The target is a Knr4/Smi1-like domain-containing protein from Bacillota.

Target sequence: MYDFEFLNKYVSELNNPQNQDKKHIIYRLEDDVIEAEKRLGEKFPNELREFYLKVGYGFICNFDKTRRNRLMDPHSVADFILGEDDFIDSTIRELYPDNMLVFFEVGEGTYLTLDLEQEQEGGICPVYYFEEKIATSLEEFLKRMDEETDYYIHLNE

Starting minibinder: MSEEERKRFVNFIIKDYHWLKFLARRAKDMLKENNDDDFLEDVYEFREEFVKKMKDPESLTDEELDEAEERIQDYIDRILERIRKYKKQ

Backbone model:
Amino acid sequence: MYDFEFLNKYVSELNNPQNQDKKHIIYRLEDDVIEAEKRLGEKFPNELREFYLKVGYGFICNFDKTRRNRLMDPHSVADFILGEDDFIDSTIRELYPDNMLVFFEVGEGTYLTLDLEQEQEGGICPVYYFEEKIATSLEEFLKRMDEETDYYIHLNE
Amino acid sequence: MSEEERKRFVNFIIKDYHWLKFLARRAKDMLKENNDDDFLEDVYEFREEFVKKMKDPESLTDEELDEAEERIQDYIDRILERIRKYKKQ
Repeated sequence: MYDFEFLNKYVSELNNPQNQDKKHIIYRLEDDVIEAEKRLGEKFPNELREFYLKVGYGFICNFDKTRRNRLMDPHSVADFILGEDDFIDSTIRELYPDNMLVFFEVGEGTYLTLDLEQEQEGGICPVYYFEEKIATSLEEFLKRMDEETDYYIHLNE
Repeated sequence: MSEEERKRFVNFIIKDYHWLKFLARRAKDMLKENNDDDFLEDVYEFREEFVKKMKDPESLTDEELDEAEERIQDYIDRILERIRKYKKQ
């Protein structure tokens, strides 16, 4: 079982896009997960899928305005995979092998991934920043971000 | 604006754009079913213009950035208004 409860207080029930005071900003999803999976012909890894279904998508550590820190909605993930993203050309997309599921936009053309080849029981995949494993699961990643924004960034500066 | 304030504002604008994109996608079928194709086309045209400009935000003036955010907010409000209206039907 995954523990995402610590983020529930950041979910907007009124769908208010401009609440910039919160540490994290999360929007509720509806049929987006199923629609994106239909576009891809595959299901998301179960941990990510459950996050989308039970919590949503949005901006982690939104108070850090120098980063985008967007946990990408299901359709944005599909757009990246299918080459339909608005801003990313094939050069950037090719940096991410098919087994590395892009799910989180750091900013300035940089993304975090889930390594689908290391999927564990429960659909749990480790999180990568380029070639570096920065968490063993989405749950661990989000909890560490909640405690220390951008805890992994200095490794590549 | 300082260079750092401008970078933060660009990030703010891009975040609002992603919200607009999400809303537009959610509303797409509803807009079509209610014969609101002209507005839907307007949204797509705005998105194309926005993406083209914001691929190089350093080429925009502060005033152009302000205008981009104002237009994004206007489209967000107009989509939300239509969603509320058509859900009553």

All structures and outcomes here come from computation, not experiment.

The binder with R47Q is predicted to fall far short of the starting design, our initial reference. Binder Arg47, on helix 2, only grazes target Asp86, yet with glutamine there the model cannot place the binder reliably. Losing a positive charge near an acidic loop may matter, but so slight a contact hardly explains the result.

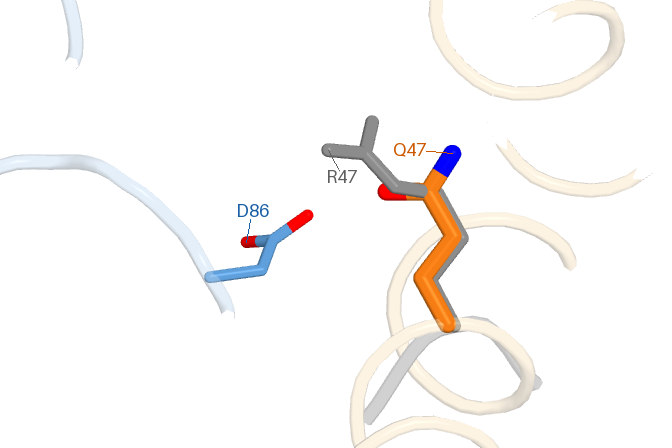
R47Q near target Asp86, overlaid on the earlier pose, with the old side chain gray, the new one orange and target residues blue. The close-ups each come from a single predicted structure, whose polar contacts are dashed; the text counts only contacts that most of the models share.

Variant R26F+Q73R behaves in the model as a severely compromised binder. Binder Arg26, on helix 1, makes salt bridges to target Glu30 and Asp32 and a hydrogen bond to the Arg28 backbone, none of which phenylalanine can supply. Binder Gln73, on helix 3, merely brushes target Gln18. No dependable pose emerges, and the blame cannot be divided.

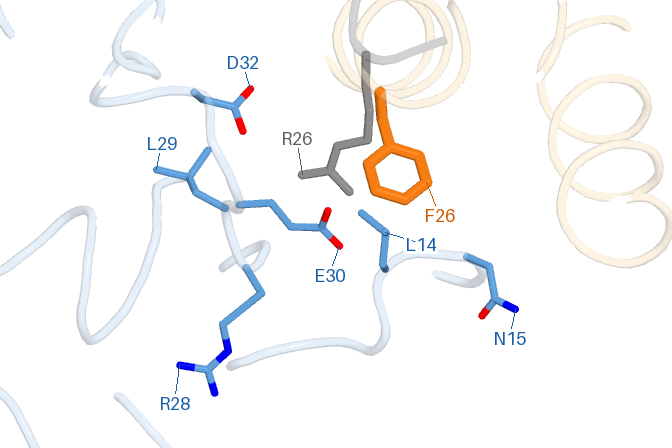
R26F among target Arg28, Leu29, Glu30 and Asp32.

Were the binder to take on K7R+R8E, the expected result would be a large improvement in binding. Both helix 1 positions keep their partners: Arg7 inherits the salt bridge to target Glu108, and Glu8 lies against target Lys65. Removing a positive charge beside that lysine plausibly helps, and binder Ile14 now reaches target Phe87, but neither change is tested alone. The pair becomes the reference.

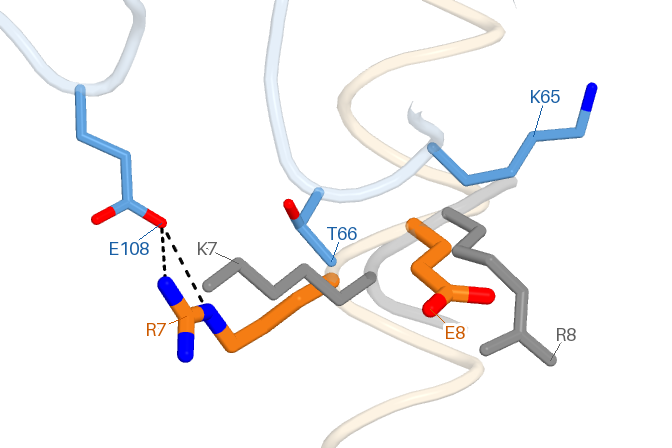
K7R and R8E with target Lys65, Thr66 and Glu108.

For W19F+R26K, the computation gives much weaker binding and no trustworthy pose. Both changes look conservative, but binder Trp19 rests on target Pro17 and Tyr27, where phenylalanine offers less surface, and lysine keeps the charge of Arg26 without its branched hydrogen-bonding group. Either could be responsible.

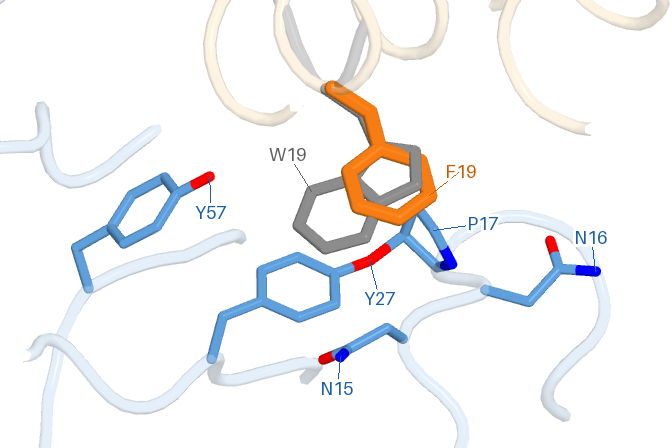
W19F overlaid on the earlier pose, near target Pro17 and Tyr27.

With H18Y+M54L, predicted binding rises. Binder His18 touches and hydrogen-bonds to target Arg70; tyrosine stays against Arg70, extends to Arg68 and Phe87, and hydrogen-bonds to Asp85. On helix 2, binder Leu54 settles against the same Phe87, which methionine scarcely reaches. Better burial of that ring is a likely shared benefit, and both changes are carried forward.

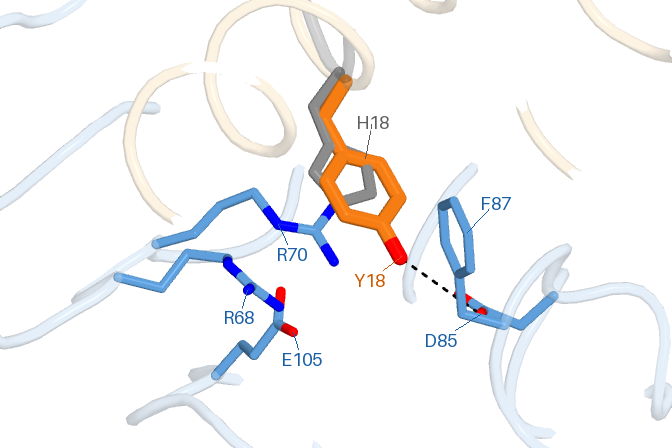
H18Y among target Arg68, Arg70, Asp85 and Phe87.

The binder with F22W is predicted to outbind the reference. Binder Phe22, on helix 1, sits against target Leu29, Tyr57 and Asp73. Tryptophan keeps these, adds Leu14 and Tyr27, and hydrogen-bonds to Asp32, while binder Arg26 gives up its salt bridge to that aspartate. The indole seems to suit a roomy hydrophobic site with a polar rim. This candidate is the new reference.

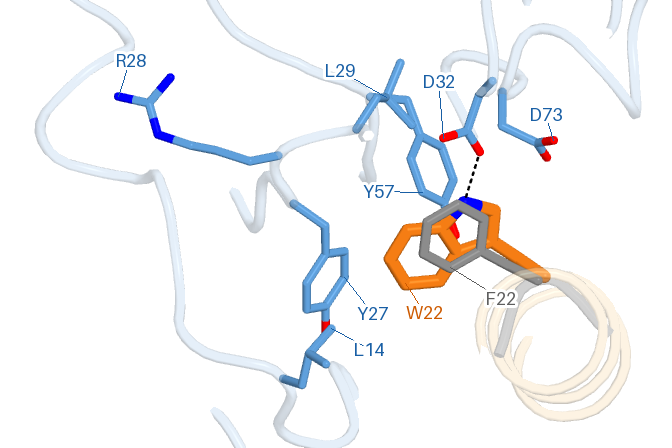
F22W surrounded by target Leu14, Tyr27, Leu29, Asp32, Tyr57 and Asp73.

Variant F12Y+Y18R comes out as a far poorer binder in the model, with no reliable placement. Binder Phe12 leans on target Gln18 and hydrogen-bonds to it through the backbone, which tyrosine could in principle also do. Arg18 is the more suspect change, since it removes the ring lying against target Arg70 and Phe87, though this pair alone cannot settle that.

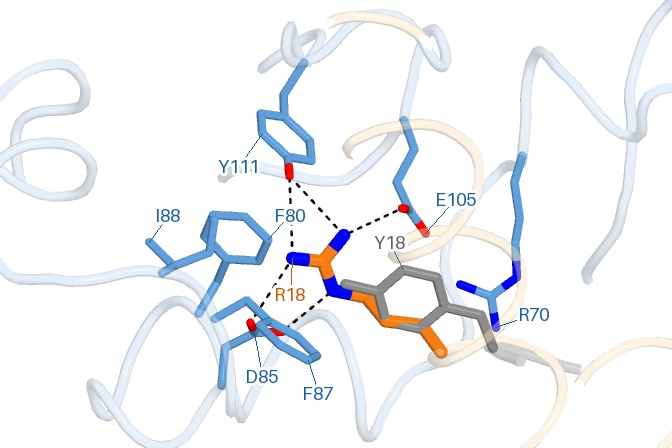
Y18R near target Arg70, Asp85, Phe87 and Glu105.

Making R26Y+V51S is expected to cost a great deal of binding. Binder Tyr26 keeps the contact with target Leu14 but loses arginine's salt bridge to Glu30 and its bond to the Arg28 backbone. Ser51, on helix 2, still touches target Asp86 and Phe87, with less hydrophobic surface than valine, and neighboring binder Phe50 loses Phe87. Both sites may contribute.

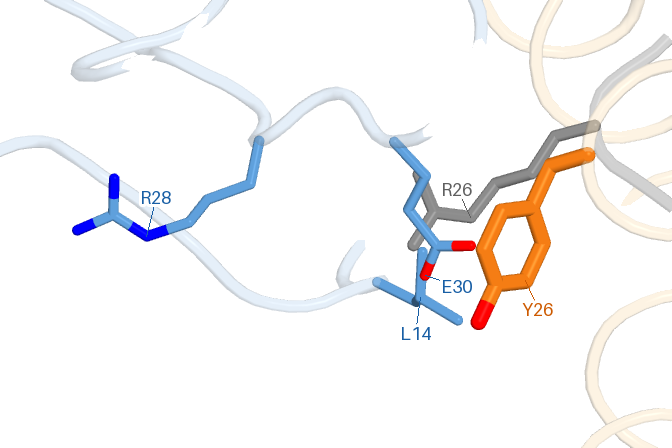
R26Y beside target Leu14, Arg28 and Glu30.

The prediction for N11W+W19F is weaker binding. Binder Asn11, on helix 1, hydrogen-bonds to target Arg68 and the backbone of Lys65 and Arg67; tryptophan trades those bonds for surface contact with Arg67, Arg68, Gly107 and Glu108. Binder Phe19 holds target Pro17 and Tyr27 but no longer reaches Leu14, Asn15, Asn16 or Phe59.

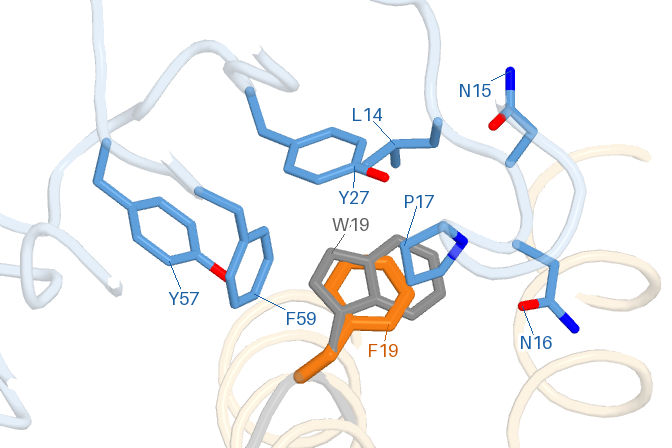
W19F with target Leu14, Asn15, Asn16, Pro17, Tyr27 and Phe59.

With N11S+L80E, binding drops, according to the model. Binder Ser11 still bonds to target Arg68 but appears too short for the backbone bonds that asparagine makes to Lys65 and Arg67. On helix 3, binder Glu80 exchanges leucine's hydrophobic contact with target Leu14 for a hydrogen bond to the Asn16 backbone. The new polar contacts apparently do not repay the losses.

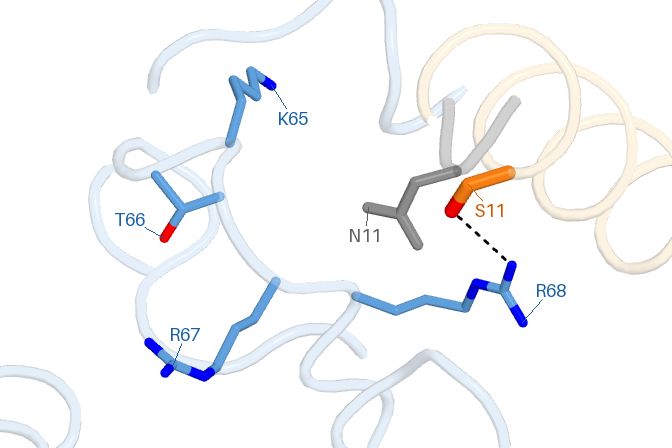
N11S against the target loop from Lys65 to Arg68.

The binder with N11W alone is predicted to underperform the reference badly. The indole lies along target Lys65, Arg67 and Arg68 without asparagine's hydrogen bonds, and binder Tyr18 loses its bond to target Asp85. This loop seems to need precise polar partners more than bulk. Curiously, the loss exceeds that of N11W+W19F, so that pair is no evidence against Phe19 itself.

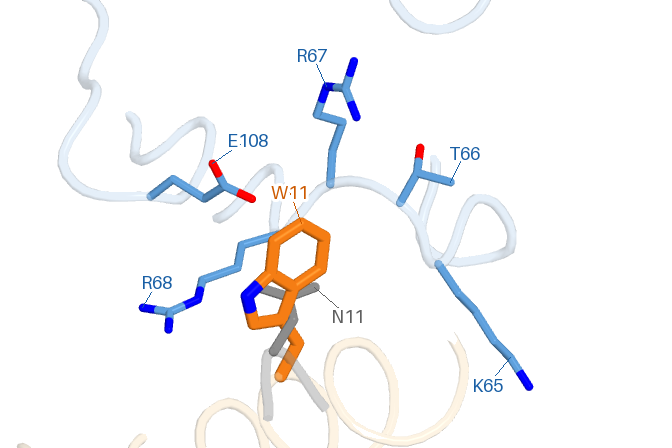
N11W near target Lys65, Arg67, Arg68 and Glu108.

Variant R25N is modelled as a heavily compromised binder. Binder Arg25, on helix 1, sits close to target Arg39, which looks unfavorable, but it also lies against His75 and forms a salt bridge with Asp79. The shorter, neutral asparagine makes no lasting target contact. Those interactions presumably outweigh the repulsion.

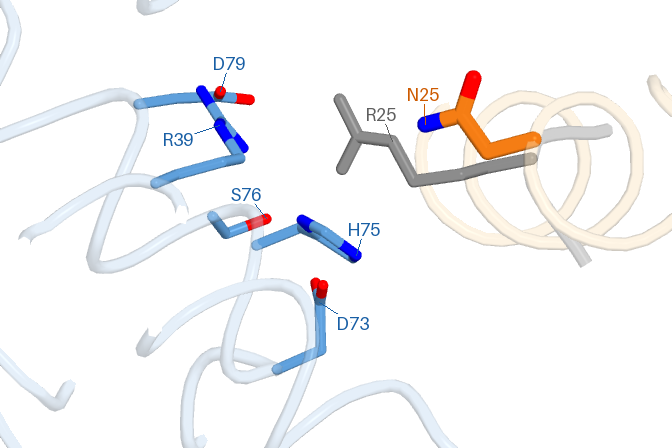
R25N with target Arg39, His75 and Asp79.

Were the binder to adopt Y18R by itself, a large loss of binding would be expected. Arginine finds salt bridges with target Asp85 and Glu105, but abandons tyrosine's contacts with Arg70 and Phe87. The pose shifts, and binder Arg7 parts from target Glu108. I read this as a site that wants a ring, and this change could by itself account for the setback with F12Y+Y18R.

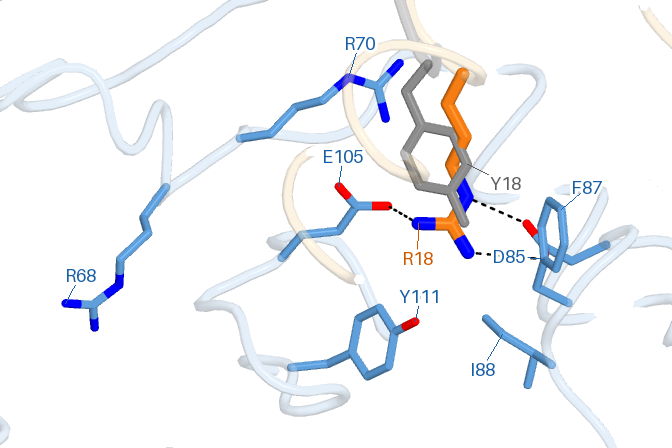
Y18R among target Arg70, Asp85, Phe87 and Glu105.

Computed binding for E8Q+K21L is weaker. Binder Glu8 only skims target Lys65 and Thr66, and glutamine rests against Lys65. Binder Lys21, on helix 1, bridges target Asp79 and Asp86, whereas leucine hardly meets Asp86. Binder Arg47 picks up a salt bridge to Asp86, apparently without making up the difference.

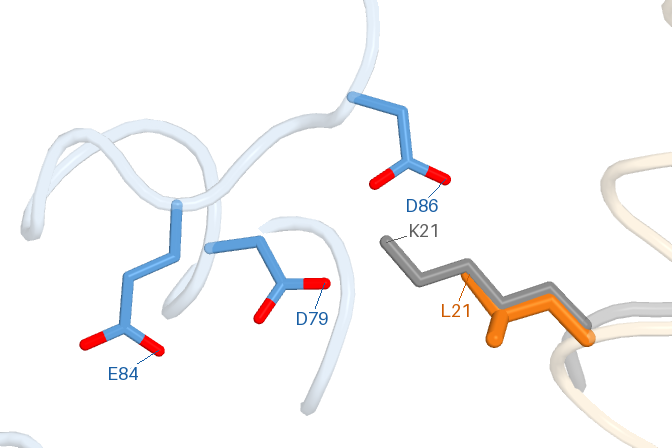
K21L facing target Asp79, Glu84 and Asp86.

With K21Y+V51Y, predicted binding falls steeply. Binder Tyr21 forfeits both of lysine's salt bridges and only brushes target Ser76 and Asp79. Tyr51 retains valine's contacts with target Asp86 and Phe87, though its bulk may crowd that loop. The effects cannot be separated, but an uncharged residue at 21 again accompanies a loss.

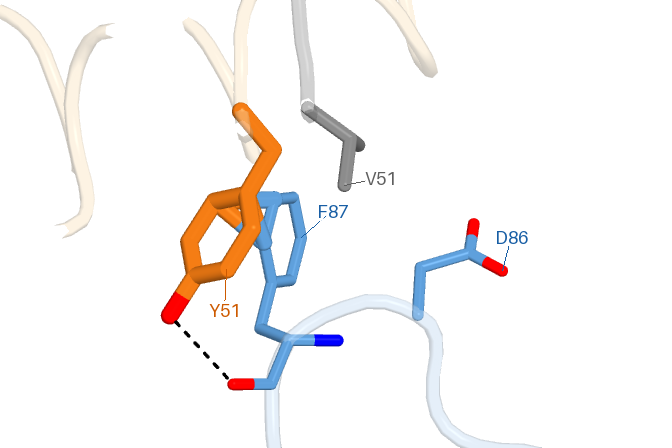
V51Y against target Asp86 and Phe87.

The binder with E8Q is predicted to roughly match the reference, which stays in place. Glutamate's faint contacts with target Lys65 and Thr66 give way to no persistent contact. A negative charge here therefore seems dispensable, which points to K21L as the likely cause of the loss with E8Q+K21L.

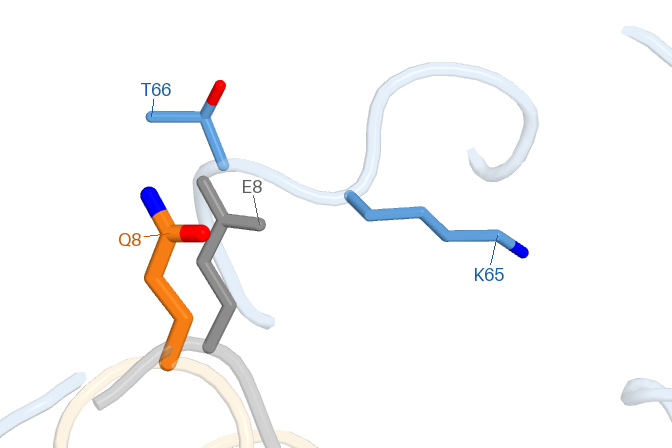
E8Q near target Lys65 and Thr66.

The best design overall carries K7R+R8E+H18Y+F22W+M54L. It is predicted to bind far better than the start, with a confidently modelled interface.

Final sequence: MSEEERREFVNFIIKDYYWLKWLARRAKDMLKENNDDDFLEDVYEFREEFVKKLKDPESLTDEELDEAEERIQDYIDRILERIRKYKKQ

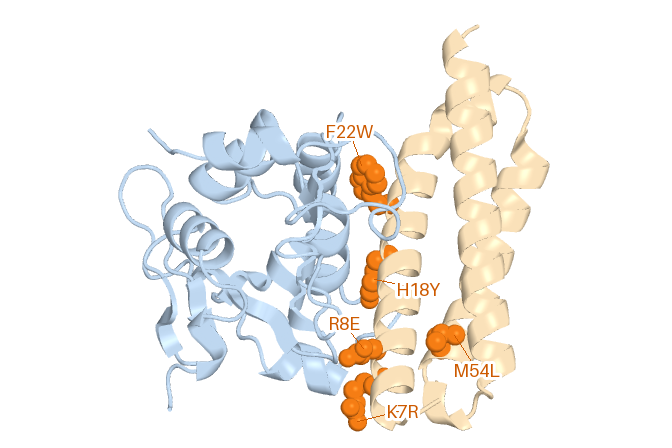
The final complex, with the target pale blue, the binder pale orange and the side chains that differ from the start as orange spheres.

For this target, the predictions favor an interface carried by binder helix 1, with aromatic residues at its center. Tyr18 lies against target Arg70 and Phe87 while bonding to Asp85, and Trp22 fills the site lined by Leu14, Tyr27, Leu29 and Tyr57. Trp19 spreads over target Pro17, Tyr27 and Phe59, although its own worth is never isolated. From helix 2, the hydrophobic Phe50, Val51 and Leu54 help cover target Phe87.

Around this core, the predictions favor asparagine at binder position 11 for the target's Lys65 to Arg68 loop, and basic residues facing its acids: Arg7 at Glu108, Lys21 between Asp79 and Asp86, Arg25 at Asp79 and Arg26 at Glu30. Position 8 accepts glutamate or glutamine. The clearest things to avoid are tryptophan at 11, arginine at 18, asparagine at 25 and glutamine at 47, despite how little Arg47 touches. Replacing Lys21, Arg26 or Val51 also looks risky, though that evidence comes only from paired changes.